User: A tryptophan sits in a loop of bacterial ribosome hibernation promoting factor, beside helices rich in arginine. What does a nanobody need to bind this surface?

Target: MNIHIQARSFALTDSLREYIERRLRFALGWADDRLRQISVRLSDENGPRGGEDKRCRIQITLRGAPSVVIDDTEADLYVAIDRAADRAGRSVARRLERQRDYRQGPSPATTPADPITLSLR

Starting nanobody: QVQLVESGGGMVQPGGSLRLSCAASGFTLSDHIMSWVRRAPGKGPEWVSTILGGSDFKSYADSVKGRFTISRDNAKNTLYLQMNSLKPEDTALYYCATMEPEDGKSSEHWGQGTQVTVSS

Predicted structure:
């Protein structure tokens, strides 16, 4: 699973990077053989003014299907990440279901990365 | 408090069937991504199957596809894994897993696992 993370307006700490990677592997690990790249952009839209201003944007490039883009803004950065990851998993699933309904070809045998096995390591 | 309790494991012969259960408490199972993971003797964890929250989308590892079926019962807050045509290679400790908020962050939650042994 190839994950690129960018943060605007604040530091991307090692612990935040590890959190995002674990959360995304849990949400998307089941589709690893269909994923090319995951791009995550984090930002603080309003800074010290507060409110729902922590934004997480996830773009997922799929093999042979259109990209999925999720954008979630919350008051808490970790809530934004969690909800964006959940929505990304659901959107990828719906995209792959539509592709399977149109045309079903044999998939190459590939062992997907399990989000839980990555956490255990 | 999040709790996951697996059950339904046992000893079966090759070609047999088992149904595993995962009783969840402290959260609504149907709102979460739920996975089955197994650990065979002397091996690391292997992903088996996932069901998404909010939908009935299901995915399986190639090694179990066509033999195993993941499902849930929302009224009982319980996840199931129906395992048919069992092989000696399916021998493992089976866990259910999810991510749920803890101290403002999501963390992985596991049950203690239920043992499945397939031998002649």
């Amino acid at each position: 699973m190839n994950i690129h993370i960018q943060a605007r307006s604040f530091a991307l700490t090692d612990s935040l990077r590890e959190y995002i990677e674990r959360r995304l592997r849990f949400a998307l690990g089941w589709a690893d053989d269909r994923l090319r790249q995951i791009s995550v952009r984090l930002s603080d839209e309003n800074g010290p003014r507060g409110g729902e201003d922590k934004r997480c944007r996830i773009q997922i490039t799929l093999r042979g299907a259109p990209s999925v883009v999720i954008d979630d803004t919350e008051a808490d950065l970790y809530v934004a990440i969690d909800r964006a990851a959940d929505r990304a998993g659901r959107s990828v699933a719906r995209r792959l279901e539509r592709q399977r309904d149109y045309r079903q070809g044999p998939s190459p045998a590939t062992t997907p990365a399990d989000p839980i096995t990555l956490s255990l390591r | 408090q999040v709790q996951l309790v697996e059950s339904g494991g046992g000893m079966v012969q090759p070609g047999g069937s088992l149904r595993l259960s995962c009783a969840a408490s402290g959260f609504t199972l149907s709102d979460h991504i739920m996975s089955w993971v197994r650990r065979a003797p002397g091996k690391g964890p292997e992903w088996v199957s996932t069901i998404l929250g909010g939908s009935d989308f299901k995915s399986y590892a190639d090694s179990v596809k066509g033999r195993f079926t993941i499902s849930r019962d929302n009224a009982k807050n319980t996840l199931y894994l129906q395992m048919n045509s069992l092989k000696p290679e399916d021998t493992a400790l089976y866990y259910c897993a999810t991510m749920e908020p803890e101290d403002g962050k999501s963390s992985e939650h596991w049950g203690q696992g239920t043992q499945v042994t397939v031998s002649s």

Expert: The structures and outcomes here are all computed predictions, with no experimental check. Numbering runs sequentially along each chain, without an antibody scheme.

User: What does F57I+S106L do, in the binder's CDR2 and CDR3 loops?

Expert: Predicted binding is reduced, so the start is kept. The mutant gives up an aromatic ring and a hydroxyl, but neither design is placed reliably on the target, so contacts cannot explain the result.

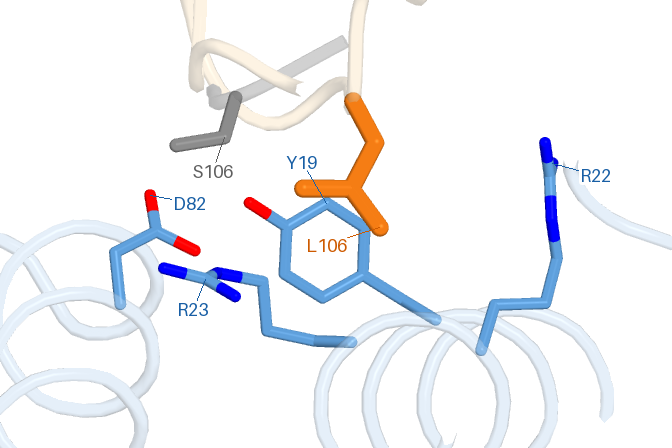
S106L near target Tyr19, Arg22, Arg23 and Asp82, with the old side chain gray, the new one orange and target residues blue. The close-ups each come from a single predicted structure, whose polar contacts are dashed; some don't hold up in repeat predictions, and the text doesn't count them.

User: And E100I, in CDR3?

Expert: Predicted affinity rises sharply, making this the best design so far. The nanobody now has a well-defined position, although its Ile100 makes no consistent target contact. The benefit may be indirect, perhaps because replacing a charge with a branched hydrophobic group changes the loop's shape.

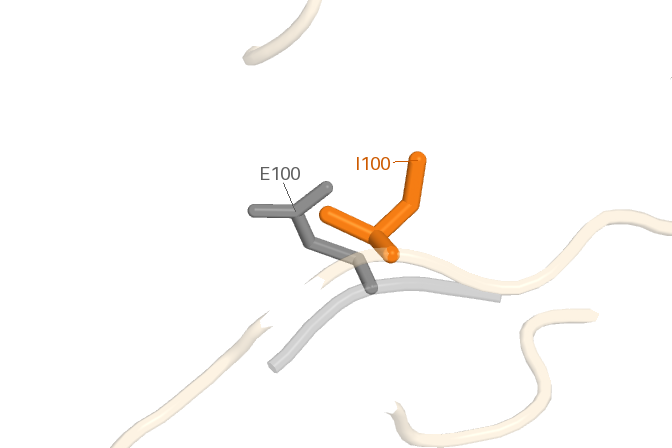
E100I, with no target residue near enough to draw.

User: With Ile100 carried forward, what about T50E+F57L in CDR2?

Expert: Computed binding goes down steeply. Binder Thr50 and Phe57 both lie against target Trp30, and Phe57 also reaches target Ala93, Leu96 and Glu97. The mutant has no reliable placement. A charge beside the tryptophan and the loss of the phenyl ring could each be costly.

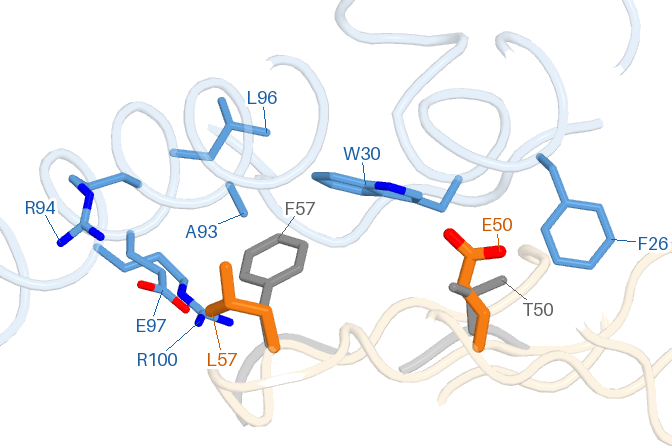
T50E+F57L laid onto the earlier design's pose, near target Phe26, Trp30, Ala93 and Glu97.

User: How does S55N+K58L fare in the same loop?

Expert: It is predicted to be strongly deleterious. Neither original residue has a steady partner on the target, yet the docking becomes uncertain. The contacts do not say why.

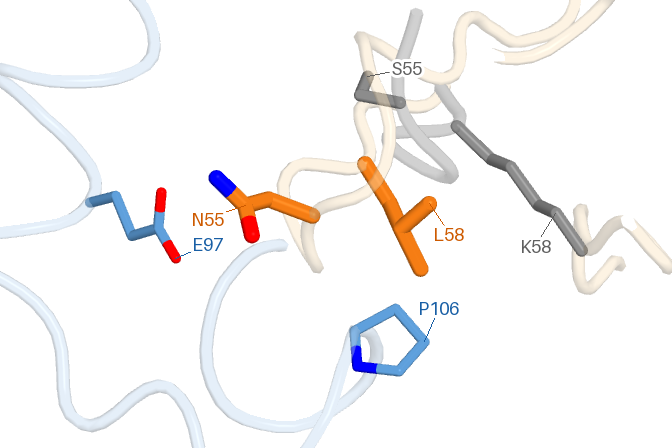
S55N+K58L with target Glu97 and Pro106.

User: What about P101Y+D103G in CDR3?

Expert: This pair is expected to hurt badly. Binder Pro101 and Asp103 make no lasting target contact, but the mutant loses its defined position. Removing a proline while adding a glycine may loosen the loop, or the tyrosine may fit poorly.

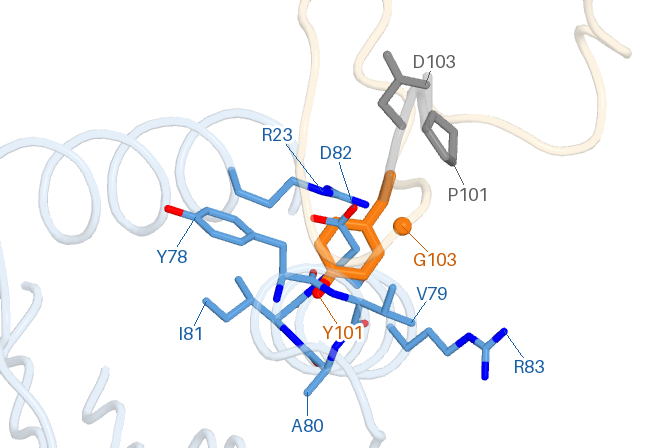
P101Y+D103G laid onto the earlier design's pose, near target Arg23, Tyr78 and Asp82.

User: And T50M+E108W, in CDR2 and CDR3?

Expert: Predicted affinity falls a long way. Binder Glu108 forms a salt bridge with target Arg22, which tryptophan cannot replace, and methionine adds bulk where Thr50 meets target Trp30. Either could account for the mutant's unreliable docking.

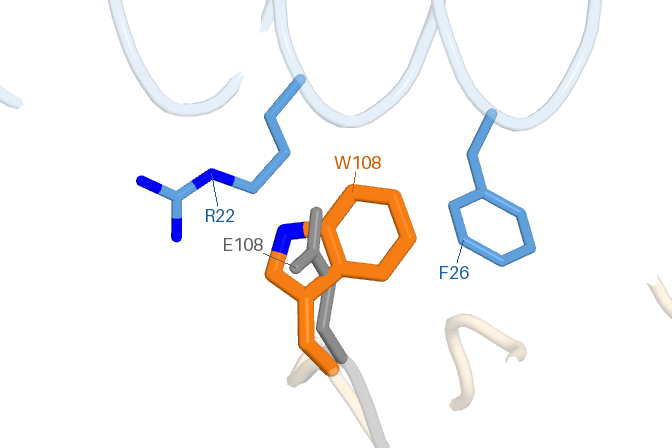
E108W laid onto the earlier design's pose, beside target Arg22 and Phe26.

User: What does F57Y do alone?

Expert: Predicted binding is reduced. Tyrosine keeps the contacts with target Trp30, Ala93 and Glu97, but loses Leu96 as the binder shifts. The added hydroxyl seems to suit this partly hydrophobic patch less well than a bare ring.

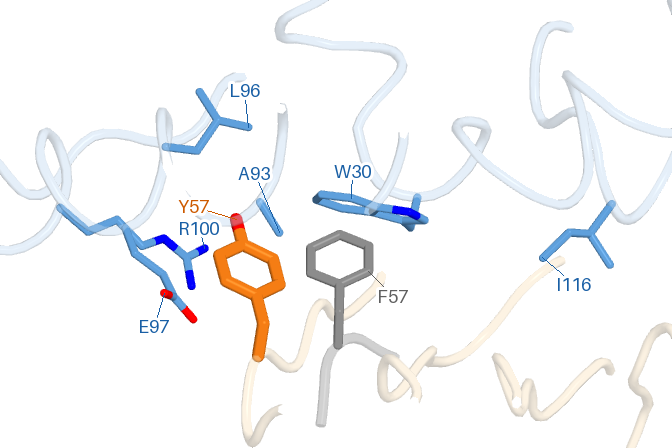
F57Y among target Trp30, Ala93, Leu96 and Glu97.

User: What happens with I33T+K58T, in CDR1 and CDR2?

Expert: Predicted binding is greatly improved, and both changes join Ile100 in the best design so far. Binder Ile33 touches target Phe26 and Ala27, while the smaller Thr33 touches only Phe26. Position 58 has no steady contact before or after. The nanobody shifts, and its Ser59 loses a hydrogen bond to the backbone of target Trp30. It may sit better overall, but lost contacts do not explain a gain, and neither change can be credited alone.

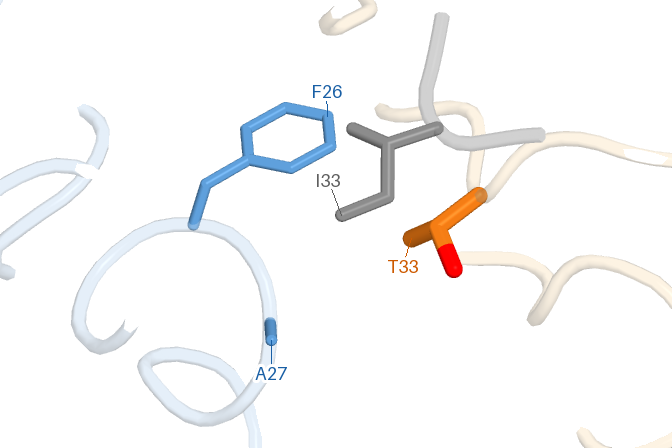
I33T beside target Phe26 and Ala27.

User: On that background, what about T50I+G54S in CDR2?

Expert: Computed binding goes down. Ile50 still meets target Trp30, but the binder moves and its Leu52 loses that ring. Ser54 also lacks the faint contact Gly54 has with target Arg90. Disturbed packing around the tryptophan is a plausible cause.

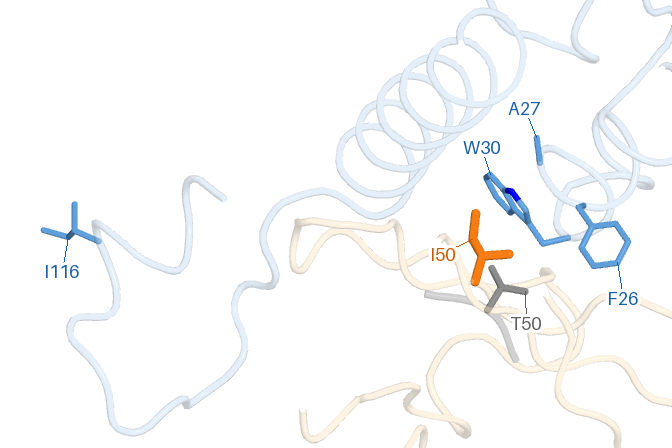
T50I near target Phe26, Ala27, Trp30 and Ile116.

User: And F57N?

Expert: Predicted affinity falls sharply. Binder Phe57 rests against target Trp30, Ala93 and Glu97, whereas with asparagine no dependable complex emerges. A small polar amide probably cannot replace the ring's broad nonpolar face.

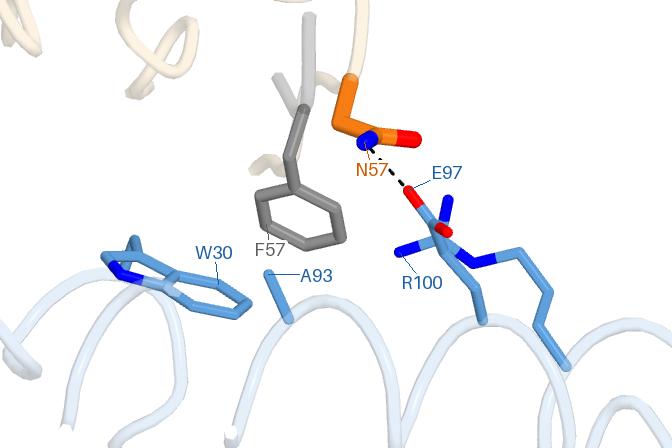
F57N with target Trp30, Ala93, Glu97 and Arg100.

User: How about T50S+K105W, in CDR2 and CDR3?

Expert: Predicted binding is much reduced, and the placement becomes uncertain. Serine removes a methyl group from a residue touching target Trp30. Tryptophan puts a rigid bulk where the flexible binder Lys105 lies against target Tyr78. Either may be responsible.

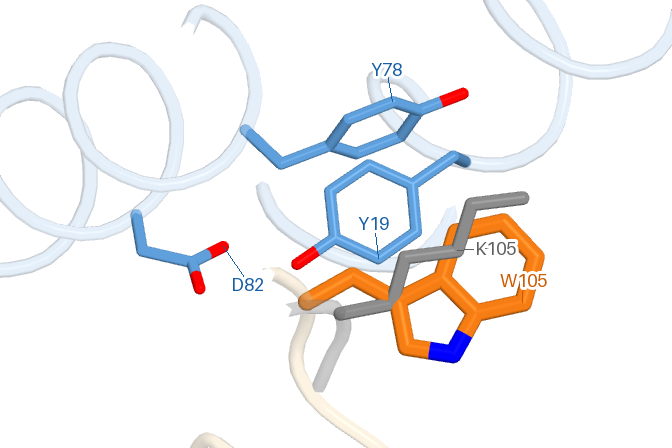
K105W near target Tyr19, Tyr78 and Asp82.

User: What does G54N+D103G do in those two loops?

Expert: It is predicted to be beneficial and becomes the best design so far. Binder Gly54 only grazes target Arg90, while Asn54 settles against it, a reasonable place for a polar amide. Position 103 has no stable contact either way. The fuller arginine contact may explain the gain, though the changes are not separated. The result also hints that P101Y contributes to the earlier loss with D103G, although the background differs.

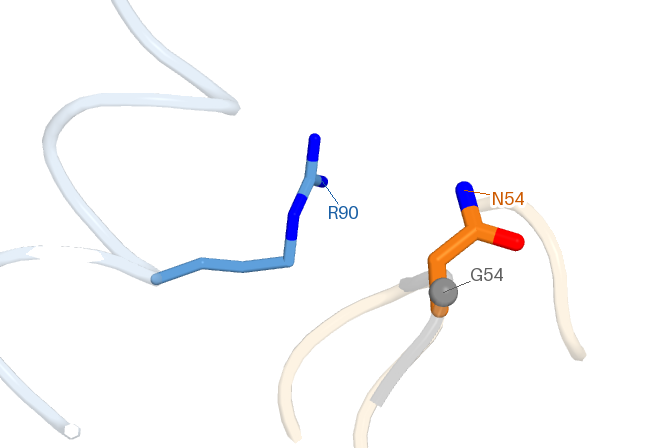
G54N beside target Arg90.

User: Keeping those, what about F57V+K105V?

Expert: Computed binding goes down heavily, with no trustworthy docking. Valine is probably too short to replace binder Phe57 against target Trp30, Ala93 and Glu97, or binder Lys105, which now touches both target Tyr19 and Tyr78.

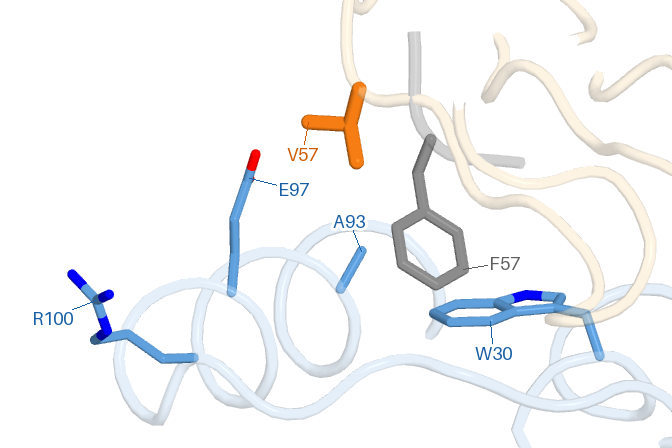
F57V with target Trp30, Ala93, Glu97 and Arg100.

User: And T33S+G53R, in CDR1 and CDR2?

Expert: The pair is expected to hurt. Binder Arg53 makes a salt bridge with target Asp86, where glycine only brushes Arg90. Ser33 gives up target Phe26 for a faint contact with Asp86. The binder shifts, bringing its Trp47 against target Arg25, Phe26 and Gly29, but its Thr50 and Leu52 leave Trp30 and its Ser55 leaves Arg90. The new contacts apparently do not repay those losses.

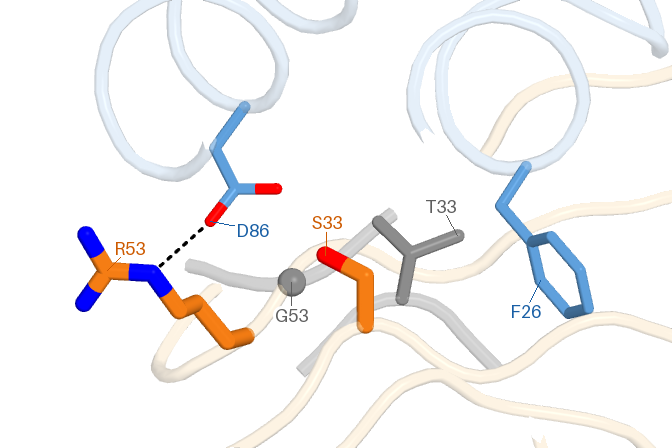
T33S+G53R with target Phe26 and Asp86.

User: What about A97Y+M99V, at the start of CDR3?

Expert: It is predicted to be highly deleterious. Binder Tyr97 contacts target Phe26 more fully than alanine does, and Val99, like methionine, touches target Arg23 and Phe26. However, the nanobody docks differently. The added bulk or the shorter, branched side chain may be incompatible with the previous fit.

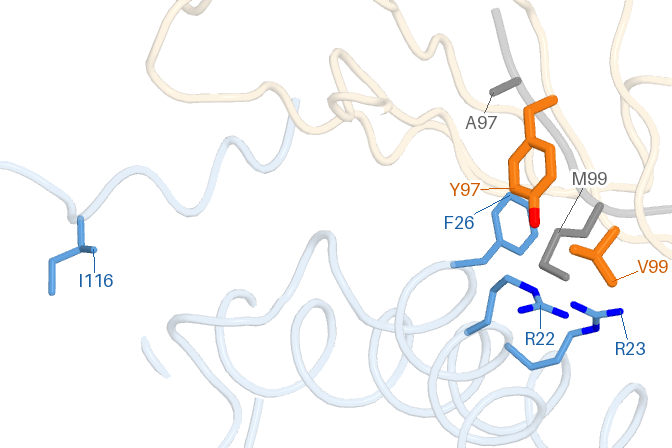
A97Y+M99V near target Arg22, Arg23, Phe26 and Ile116.

User: And F57R+G104L, in CDR2 and CDR3?

Expert: Predicted affinity falls steeply, and the mutant has no settled position. Arginine puts a charge where binder Phe57 meets target Trp30, Ala93 and Glu97. Leucine may crowd the spot where binder Gly104 skims target Tyr78 and Asp82.

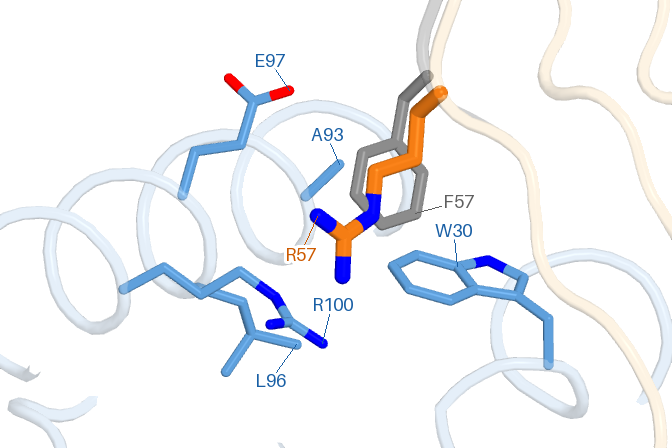
F57R among target Trp30, Ala93, Leu96, Glu97 and Arg100.

User: Which design is best overall?

Expert: It carries I33T+G54N+K58T+E100I+D103G. Its predicted binding is greatly improved over the start, and its interface is modelled with confidence.

Final nanobody: QVQLVESGGGMVQPGGSLRLSCAASGFTLSDHTMSWVRRAPGKGPEWVSTILGNSDFTSYADSVKGRFTISRDNAKNTLYLQMNSLKPEDTALYYCATMIPEGGKSSEHWGQGTQVTVSS

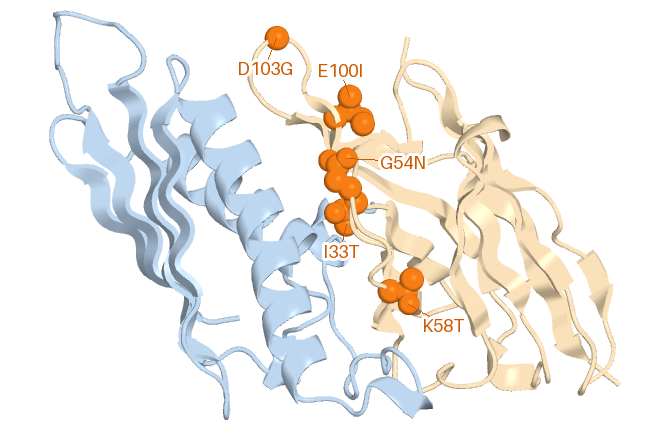
The final complex, with the target pale blue, the binder pale orange and side chains that differ from the start as orange spheres.

User: So what does this target want from a binder?

Expert: The predictions favor surrounding target Trp30 with binder Trp47, Thr50, Leu52, Phe57 and Ser59. The clearest preference is for phenylalanine at 57, over both tyrosine and asparagine. Threonine looks safest at 50, though its replacements all come paired with other changes.

Along the helices, the favored design sets binder Thr33 and Met99 against target Phe26, and the small polar Asn54 and Ser55 against target Arg90. The binder's long Lys105 meets target Tyr19 and Tyr78, its Ser106 hydrogen bonds to Tyr19 and Asp82, and its acidic Glu108 meets Arg22 and hydrogen bonds to Ser119. Nonpolar framework residues Val37, Pro45 and Trp110 hold target Leu120. Isoleucine is strongly preferred to glutamate at binder position 100, even without a steady contact.

The predictions disfavor small or polar replacements for Phe57 and mutants that pull CDR2 off Trp30, even in exchange for a salt bridge. On the weaker evidence of paired changes, they also disfavor new bulky aromatics in CDR3.